Designing a nanobody against a UPF0506 domain-containing protein from Digenea

Target sequence: MQFTQTTSIFTALLMLLVVSNTERCGQLGEKCSRFYKDQLPCCWPNKCQQVDEYTGKCVTCIKTDEFCVDSSECCSKSCHLYLCT

Starting nanobody, numbered sequentially along the chain: QVQLVESGGGSVQAGGSLRLSCAASGNTSSINVMGWFRQAPGKEREGVAALITKGDRTYYADSVKGRFTVSLDNAKNTVYLQMNSLKPEDTALYYCAALAYVYNVSTGKWDKYDYWGQGTQVTVSA

Structure prediction before any mutation:
Amino acid sequence: MQFTQTTSIFTALLMLLVVSNTERCGQLGEKCSRFYKDQLPCCWPNKCQQVDEYTGKCVTCIKTDEFCVDSSECCSKSCHLYLCT
Amino acid sequence: QVQLVESGGGSVQAGGSLRLSCAASGNTSSINVMGWFRQAPGKEREGVAALITKGDRTYYADSVKGRFTVSLDNAKNTVYLQMNSLKPEDTALYYCAALAYVYNVSTGKWDKYDYWGQGTQVTVSA
């Protein structure tokens, strides 16, 4: 078996060091907030799913019963009364 | 418990303006979002505008951008909807709404509560 998959711990660490300090938006799974103004937005097309009063998480679509303002944000494509249905 | 009281609805000619008010009372410190929805006869209720109470973000339906403005008076716990350049298609029953996140010590989780006003009628004649 060839070791063409050279993703070692050192290679993964080098990739992380190159990418992390230039981002202007939150990557998938990173912290965000829709309720506080000095938080970075999630990188398009990801959405900020508010988890509690203070913090959210960048997701591909917002789950059922989570805060929304527009139907396109929801995994269901339905935002009813501030909550994804 | 939160109570929402709307006012300012009425009849106006196309091109006119109205200002809606929604006063919140009760446990208002837990409110994270306040805003406006509307429902025309035979249509589903739709979002009009939303305001994040502890930040400065606002959101608008595309159909009202540039004509409607949502704002908050924190001292009075009152959100306003200034409606300018009104059109007959803006005719609807307008509802104030609020969303609150409340920590539940019994479950260790955050609960979400939505609150609604009774609605105020806006009628725009051609």

All structures here, and every gain, loss or tie, were computed rather than measured.

Trial 1. Tryptophan in place of the binder's Tyr59, with tyrosine in place of Leu99, yielded a binder predicted to grip the target more firmly than the starting one. In CDR2, Trp59 kept the contact with target Val69 and added a hydrogen bond to Asp70. In CDR3, Tyr99 extended a hydrophobic contact with target Phe67 and Tyr82 to Leu83. Either larger side chain may have helped, and the pair became the working design.

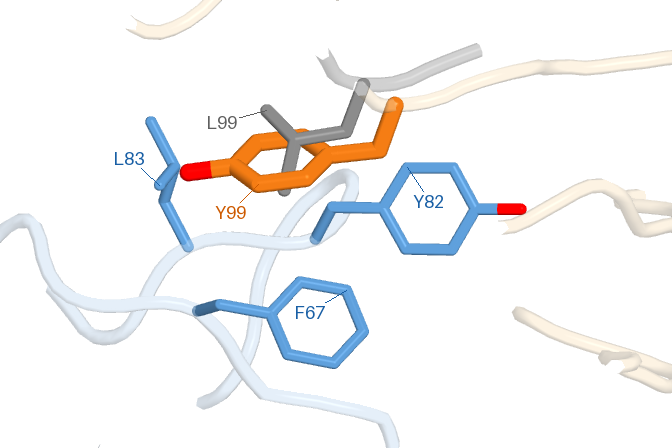
Tyrosine in place of Leu99 beside target Phe67, Tyr82 and Leu83, with the old side chain gray, the new one orange and target residues blue. Only one of the repeated predictions is pictured each time, with dashes for its possible hydrogen bonds; a bond that most other predictions lack is treated as absent in the text.

Trial 2. Relative to the working design, leucine in place of Asn32 seemed, in the prediction, to disfavor complex formation. This CDR1 position still touched target Phe35 and now reached Glu53, but the binder's Lys54 lost its salt bridge to that glutamate. Trading a charge pair for a nonpolar neighbor may explain the loss. Asn32 stayed.

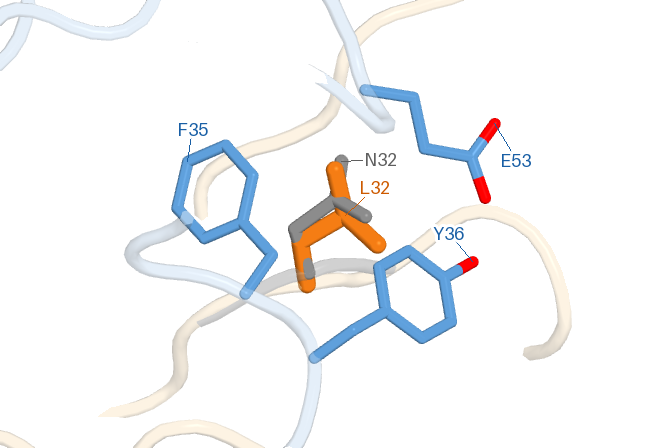
Leucine in place of Asn32, near target Phe35, Tyr36 and Glu53.

Trial 3. Here's what glutamine in place of Asn32 did: it lowered predicted affinity sharply. Asparagine had rested against target Phe35, whereas the variant, just one methylene longer, could not be placed reliably on the target. That left no contacts to explain the drop, and the substitution was discarded.

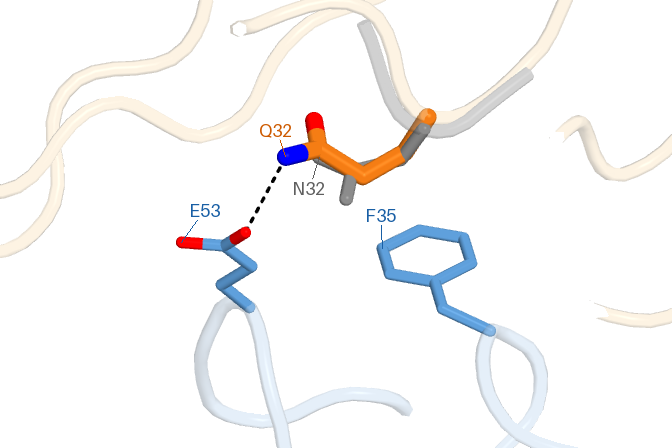
Glutamine in place of Asn32, with target Phe35 and Glu53.

Trial 4. Put simply, leucine in place of both Lys54 and Trp59 made the modelled binder stick much less tightly. No dependable complex emerged. Leucine could supply neither Lys54's salt bridge to target Glu53 nor Trp59's hydrogen bond to target Asp70, though the cost of each CDR2 change could not be separated. Neither was kept.

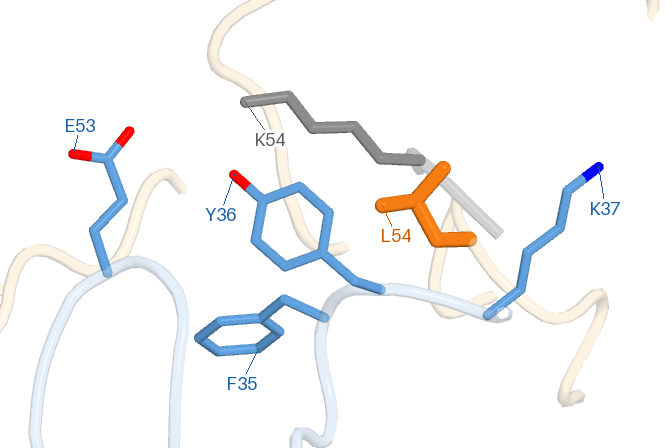
Leucine in place of Lys54, with target Phe35, Tyr36, Lys37 and Glu53.

Trial 5. With serine in place of Gly55, predicted engagement with the target likely intensified. Glycine had made no lasting contact from this CDR2 position, while serine lay against target Tyr36 and Lys37. A small side chain apparently added useful contact along that loop, and Ser55 joined the working design.

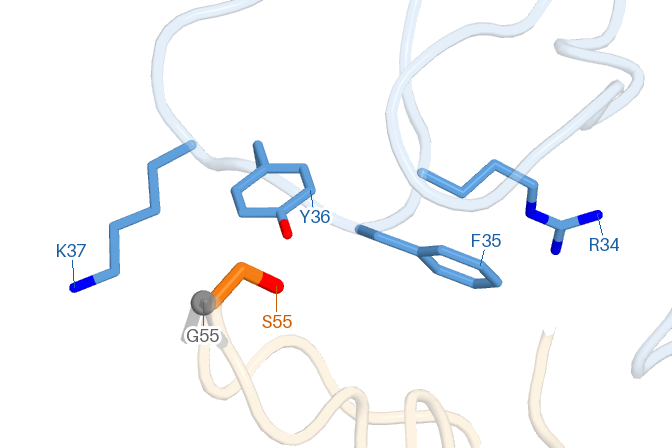
Serine in place of Gly55, beside the target loop from Arg34 to Lys37.

Trial 6. Histidine in place of Ile52, valine in place of Ser55 and isoleucine in place of Tyr99 yielded a binder expected to grip far less firmly than the working design. The original residues had touched target Phe35, the Tyr36–Lys37 stretch and the Phe67–Tyr82–Leu83 patch, respectively. With three sites altered and no trustworthy binding geometry, the cause stayed unclear, and all were dropped.

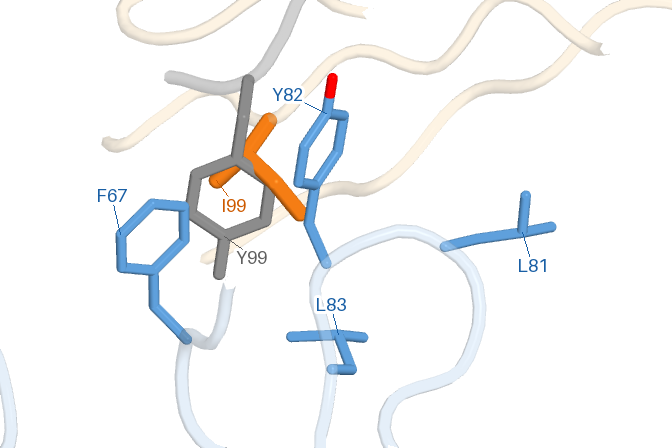
Isoleucine in place of Tyr99, with target Phe67, Leu81, Tyr82 and Leu83.

Trial 7. Relative to the working design, glutamine in place of Asp56 seemed to disfavor the modelled complex. Neither residue touched the target consistently. The binder's Arg57 gained contact with target Lys37, but Ser55 left target Tyr36 and Ala97 lost a backbone hydrogen bond to target Tyr82. The effect may have been indirect, through CDR2 shape or the loss of negative charge near Lys37. Asp56 stayed.

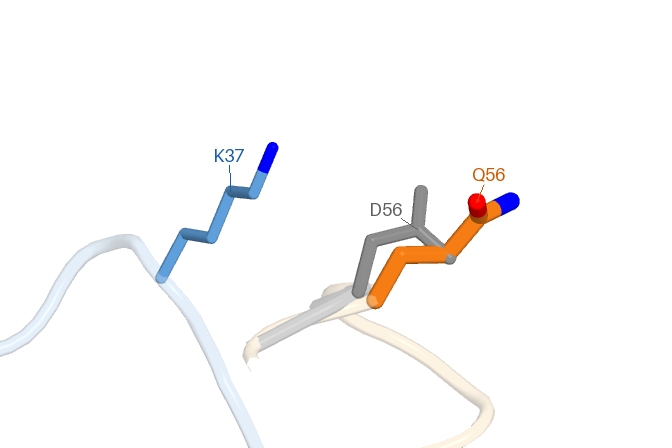
Glutamine in place of Asp56, with target Lys37.

Trial 8. Arginine in place of Tyr99 did this to the binder: it lowered computed affinity steeply. Tyrosine had covered target Phe67, Tyr82 and Leu83, and the variant found no convincing position on the target. Burying a charge against that largely hydrophobic patch was probably costly, and arginine was set aside.

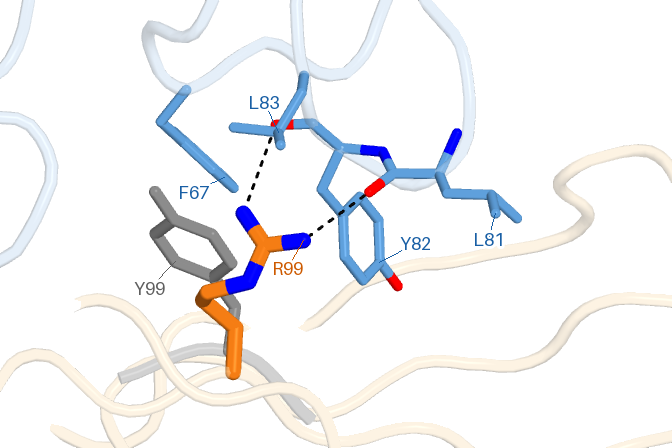
Arginine in place of Tyr99, with target Phe67, Leu81, Tyr82 and Leu83.

Trial 9. In short, isoleucine in place of Val33, alanine in place of Ser55 and valine in place of Tyr101 made the binder stick much less tightly in the prediction. Tyr101 had spanned target Phe35 and Gln50 through Glu53, hydrogen bonding to the Gln50 backbone, but valine only grazed Phe35 and Glu53. Position 33 lost target Phe35 while Ala55 gained it, and two binder backbone hydrogen bonds to target Tyr82 disappeared. Losing the aromatic ring was a plausible but unisolated cause. None was kept.

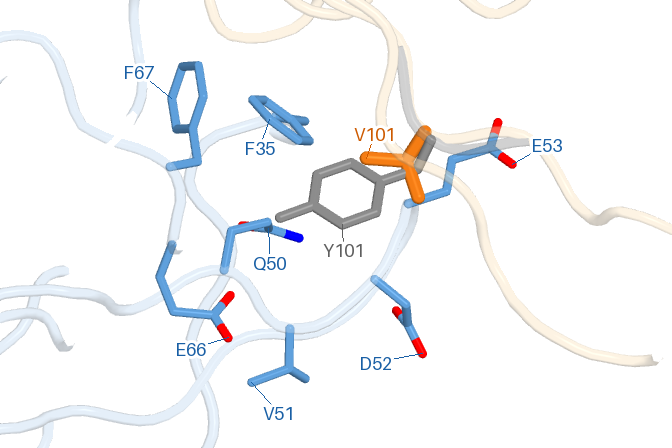
Valine in place of Tyr101, with target residues including Phe35 and Gln50 through Glu53.

Trial 10. With leucine in place of both Gly35 and Arg57, and arginine in place of Tyr99, modelled engagement likely faded a great deal. Leu35 touched target Tyr82 without glycine's backbone hydrogen bond. Leu57 met target Lys37 but lacked arginine's hydrogen bonds to the target backbone at Ser33, Arg34 and Tyr36. Arg99 retained only target Leu83. New hydrogen bonds elsewhere evidently did not compensate, and Arg99 had already fared badly alone. The working design stood.

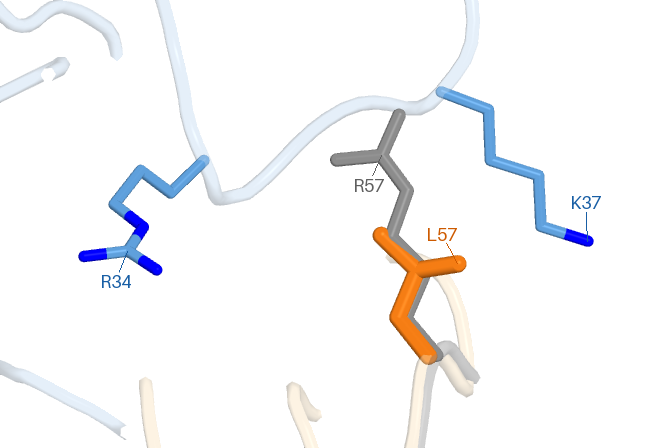
Leucine in place of Arg57 near target Arg34 and Lys37, with the old binder laid onto the new pose.

Trial 11. Methionine in place of Val33, valine in place of Met34 and tryptophan in place of Ile52 yielded a far weaker predicted grip than the working design's. Trp52 kept target Phe35, added Arg34 and Val69, and hydrogen bonded to the Arg34 backbone. However, Met33 lost target Phe35 and Phe67, position 34 lost its faint touch on target Tyr82, and the backbone hydrogen bonds to that tyrosine rearranged. Extra bulk may have disturbed the fit among the target's rings. All three were dropped.

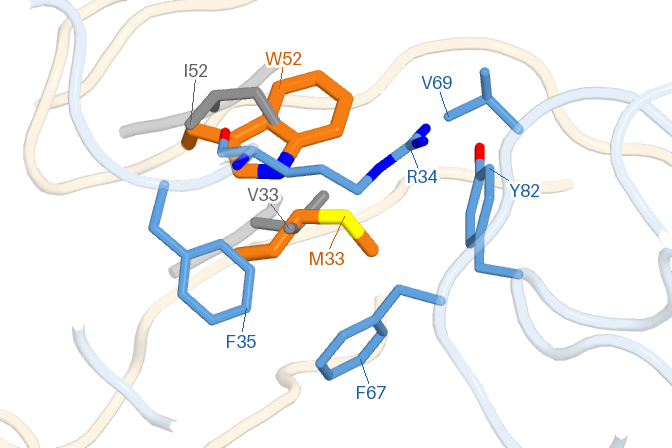
Tryptophan in place of Ile52 and methionine in place of Val33, with target Arg34, Phe35, Phe67, Val69 and Tyr82.

Trial 12. Against the working design, arginine in place of both Ser55 and Tyr101, with lysine in place of Arg57, seemed to strongly disfavor complex formation in the prediction. No reliable arrangement was found. Arg55 might have been repelled by target Lys37, lysine offered fewer hydrogen bond donors than Arg57, and Tyr101's ring was gone. These explanations could not be told apart, and none of the substitutions was kept.

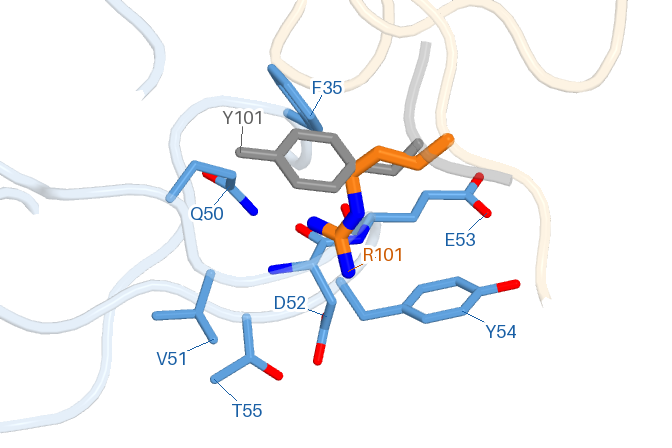
Arginine in place of Tyr101 near target Phe35 and Gln50 through Thr55, with the variant laid onto the earlier design's pose.

Trial 13. Here's what glycine in place of Asn32 and glutamine in place of Arg57 did: they left predicted affinity about unchanged. Gly32 only brushed target Phe35, and Gln57 gave up arginine's backbone hydrogen bonds for a faint contact with target Arg34. The thinner contacts did not explain the tie, but suggested that those bonds were dispensable here. The working design stayed as it was.

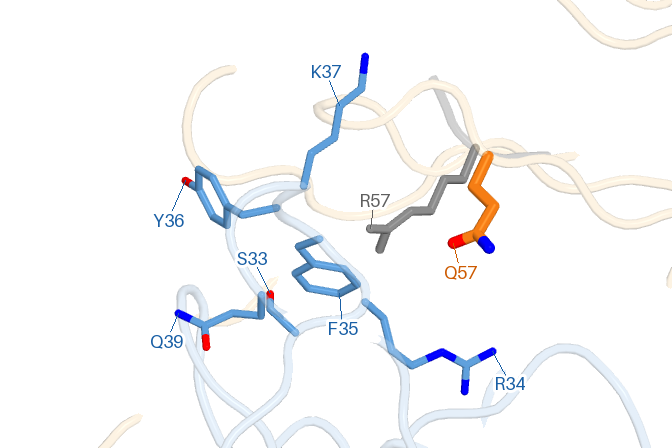
Glutamine in place of Arg57, with target Ser33 through Lys37 and Gln39.

Trial 14. Put simply, leucine in place of both Asn32 and Tyr99, with proline in place of Asp114, made the modelled binder stick more tightly. Leu99 covered the same target patch as tyrosine, and Pro114 in CDR3 met target Leu83, where aspartate had made no lasting contact. Framework Trp36 and Ala49 gained backbone hydrogen bonds to target Tyr82. Leu32 again reached target Glu53, and Lys54's salt bridge again vanished. Since Leu32 alone had hurt earlier, the gain may have come from CDR3, though neither change there was isolated. All three entered the working design.

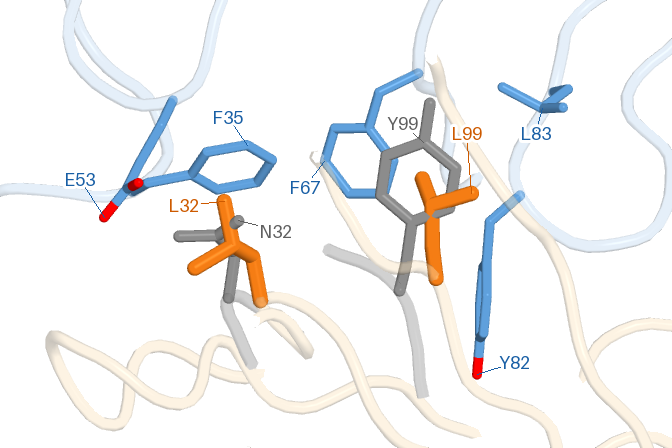
Leucine in place of both Tyr99 and Asn32, with target Phe35, Glu53, Phe67, Tyr82 and Leu83.

Trial 15. With lysine in place of Leu32 and tryptophan in place of Arg57, computed engagement likely faded. Lys32 kept leucine's contacts and added a salt bridge to target Glu53. Trp57 touched target Val69, abandoning Lys37 and arginine's hydrogen bonds to the target loop. Glutamine had lost those bonds without a net penalty, so tryptophan's bulk or the cost of desolvating Lys32 may also have mattered. Neither was kept.

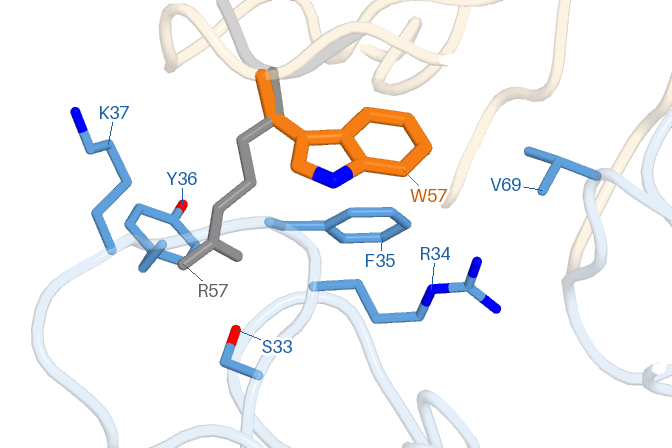
Tryptophan in place of Arg57, with target Ser33 through Lys37 and Val69.

Trial 16. Isoleucine in place of Ser55 yielded a binder predicted to grip about as firmly as the working design. Serine had by then touched only target Lys37, and isoleucine added Phe35 and Tyr36. Meanwhile the binder's Arg57 gained contact with target Arg34 but lost Lys37 and its hydrogen bond to the Tyr36 backbone. The changes may have cancelled out, and Ser55 stayed.

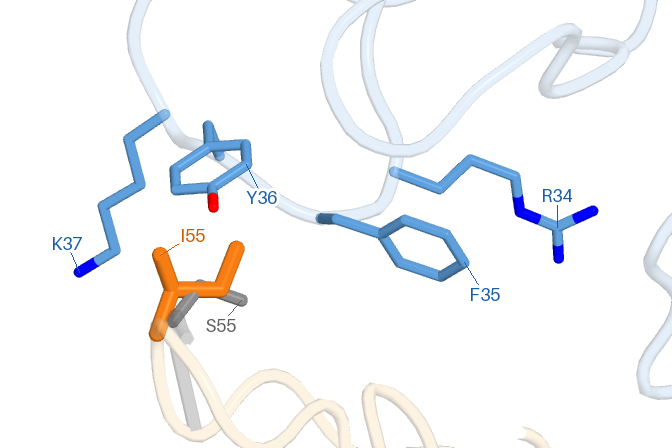
Isoleucine in place of Ser55, beside target Arg34 through Lys37.

The best design overall came from trial 14 and was predicted to bind far better than the start. It carried Leu32, Ser55, Trp59 and Pro114, with position 99 back at its original leucine.

Final sequence: QVQLVESGGGSVQAGGSLRLSCAASGNTSSILVMGWFRQAPGKEREGVAALITKSDRTWYADSVKGRFTVSLDNAKNTVYLQMNSLKPEDTALYYCAALAYVYNVSTGKWDKYPYWGQGTQVTVSA

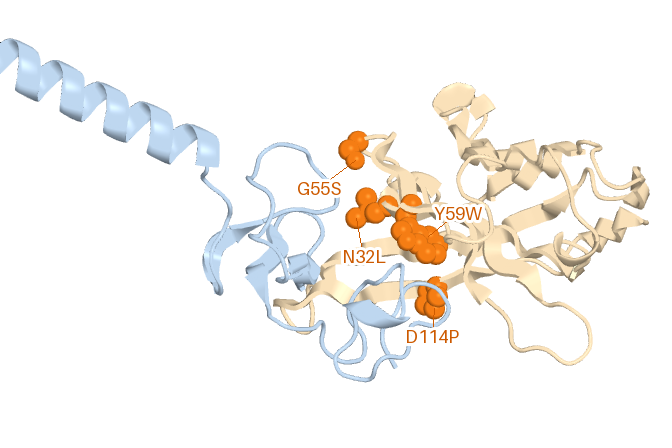
The whole final complex, with the target pale blue, the binder pale orange and side chains that differ from the start as orange spheres.

The predictions favored nonpolar cover for target Phe35, Phe67 and Leu81 through Leu83. On the binder, that meant compact Val33 and Ile52, leucine or tyrosine at 99, Pro114, and framework Phe37 and Trp116. Target Tyr82 was held by backbone hydrogen bonds from binder Gly35, Trp36 and Ala49.

Around that core, the modelled interface used aromatic Tyr101 and Trp110 near target Asp52, Trp59 against target Val69 and Asp70, and Lys112 paired with target Glu66. Beside target Lys37, binder position 55 did better with serine than glycine and tolerated isoleucine. Arg57 hydrogen bonded to that loop's backbone, though it did not appear essential.

The clearest substitutions to avoid, by these predictions, were arginine at binder position 99, glutamine at 32 and, less severely, glutamine at 56. Enlarging Val33 or replacing Ile52 or Tyr101 also looked risky, but each was tried only alongside other changes.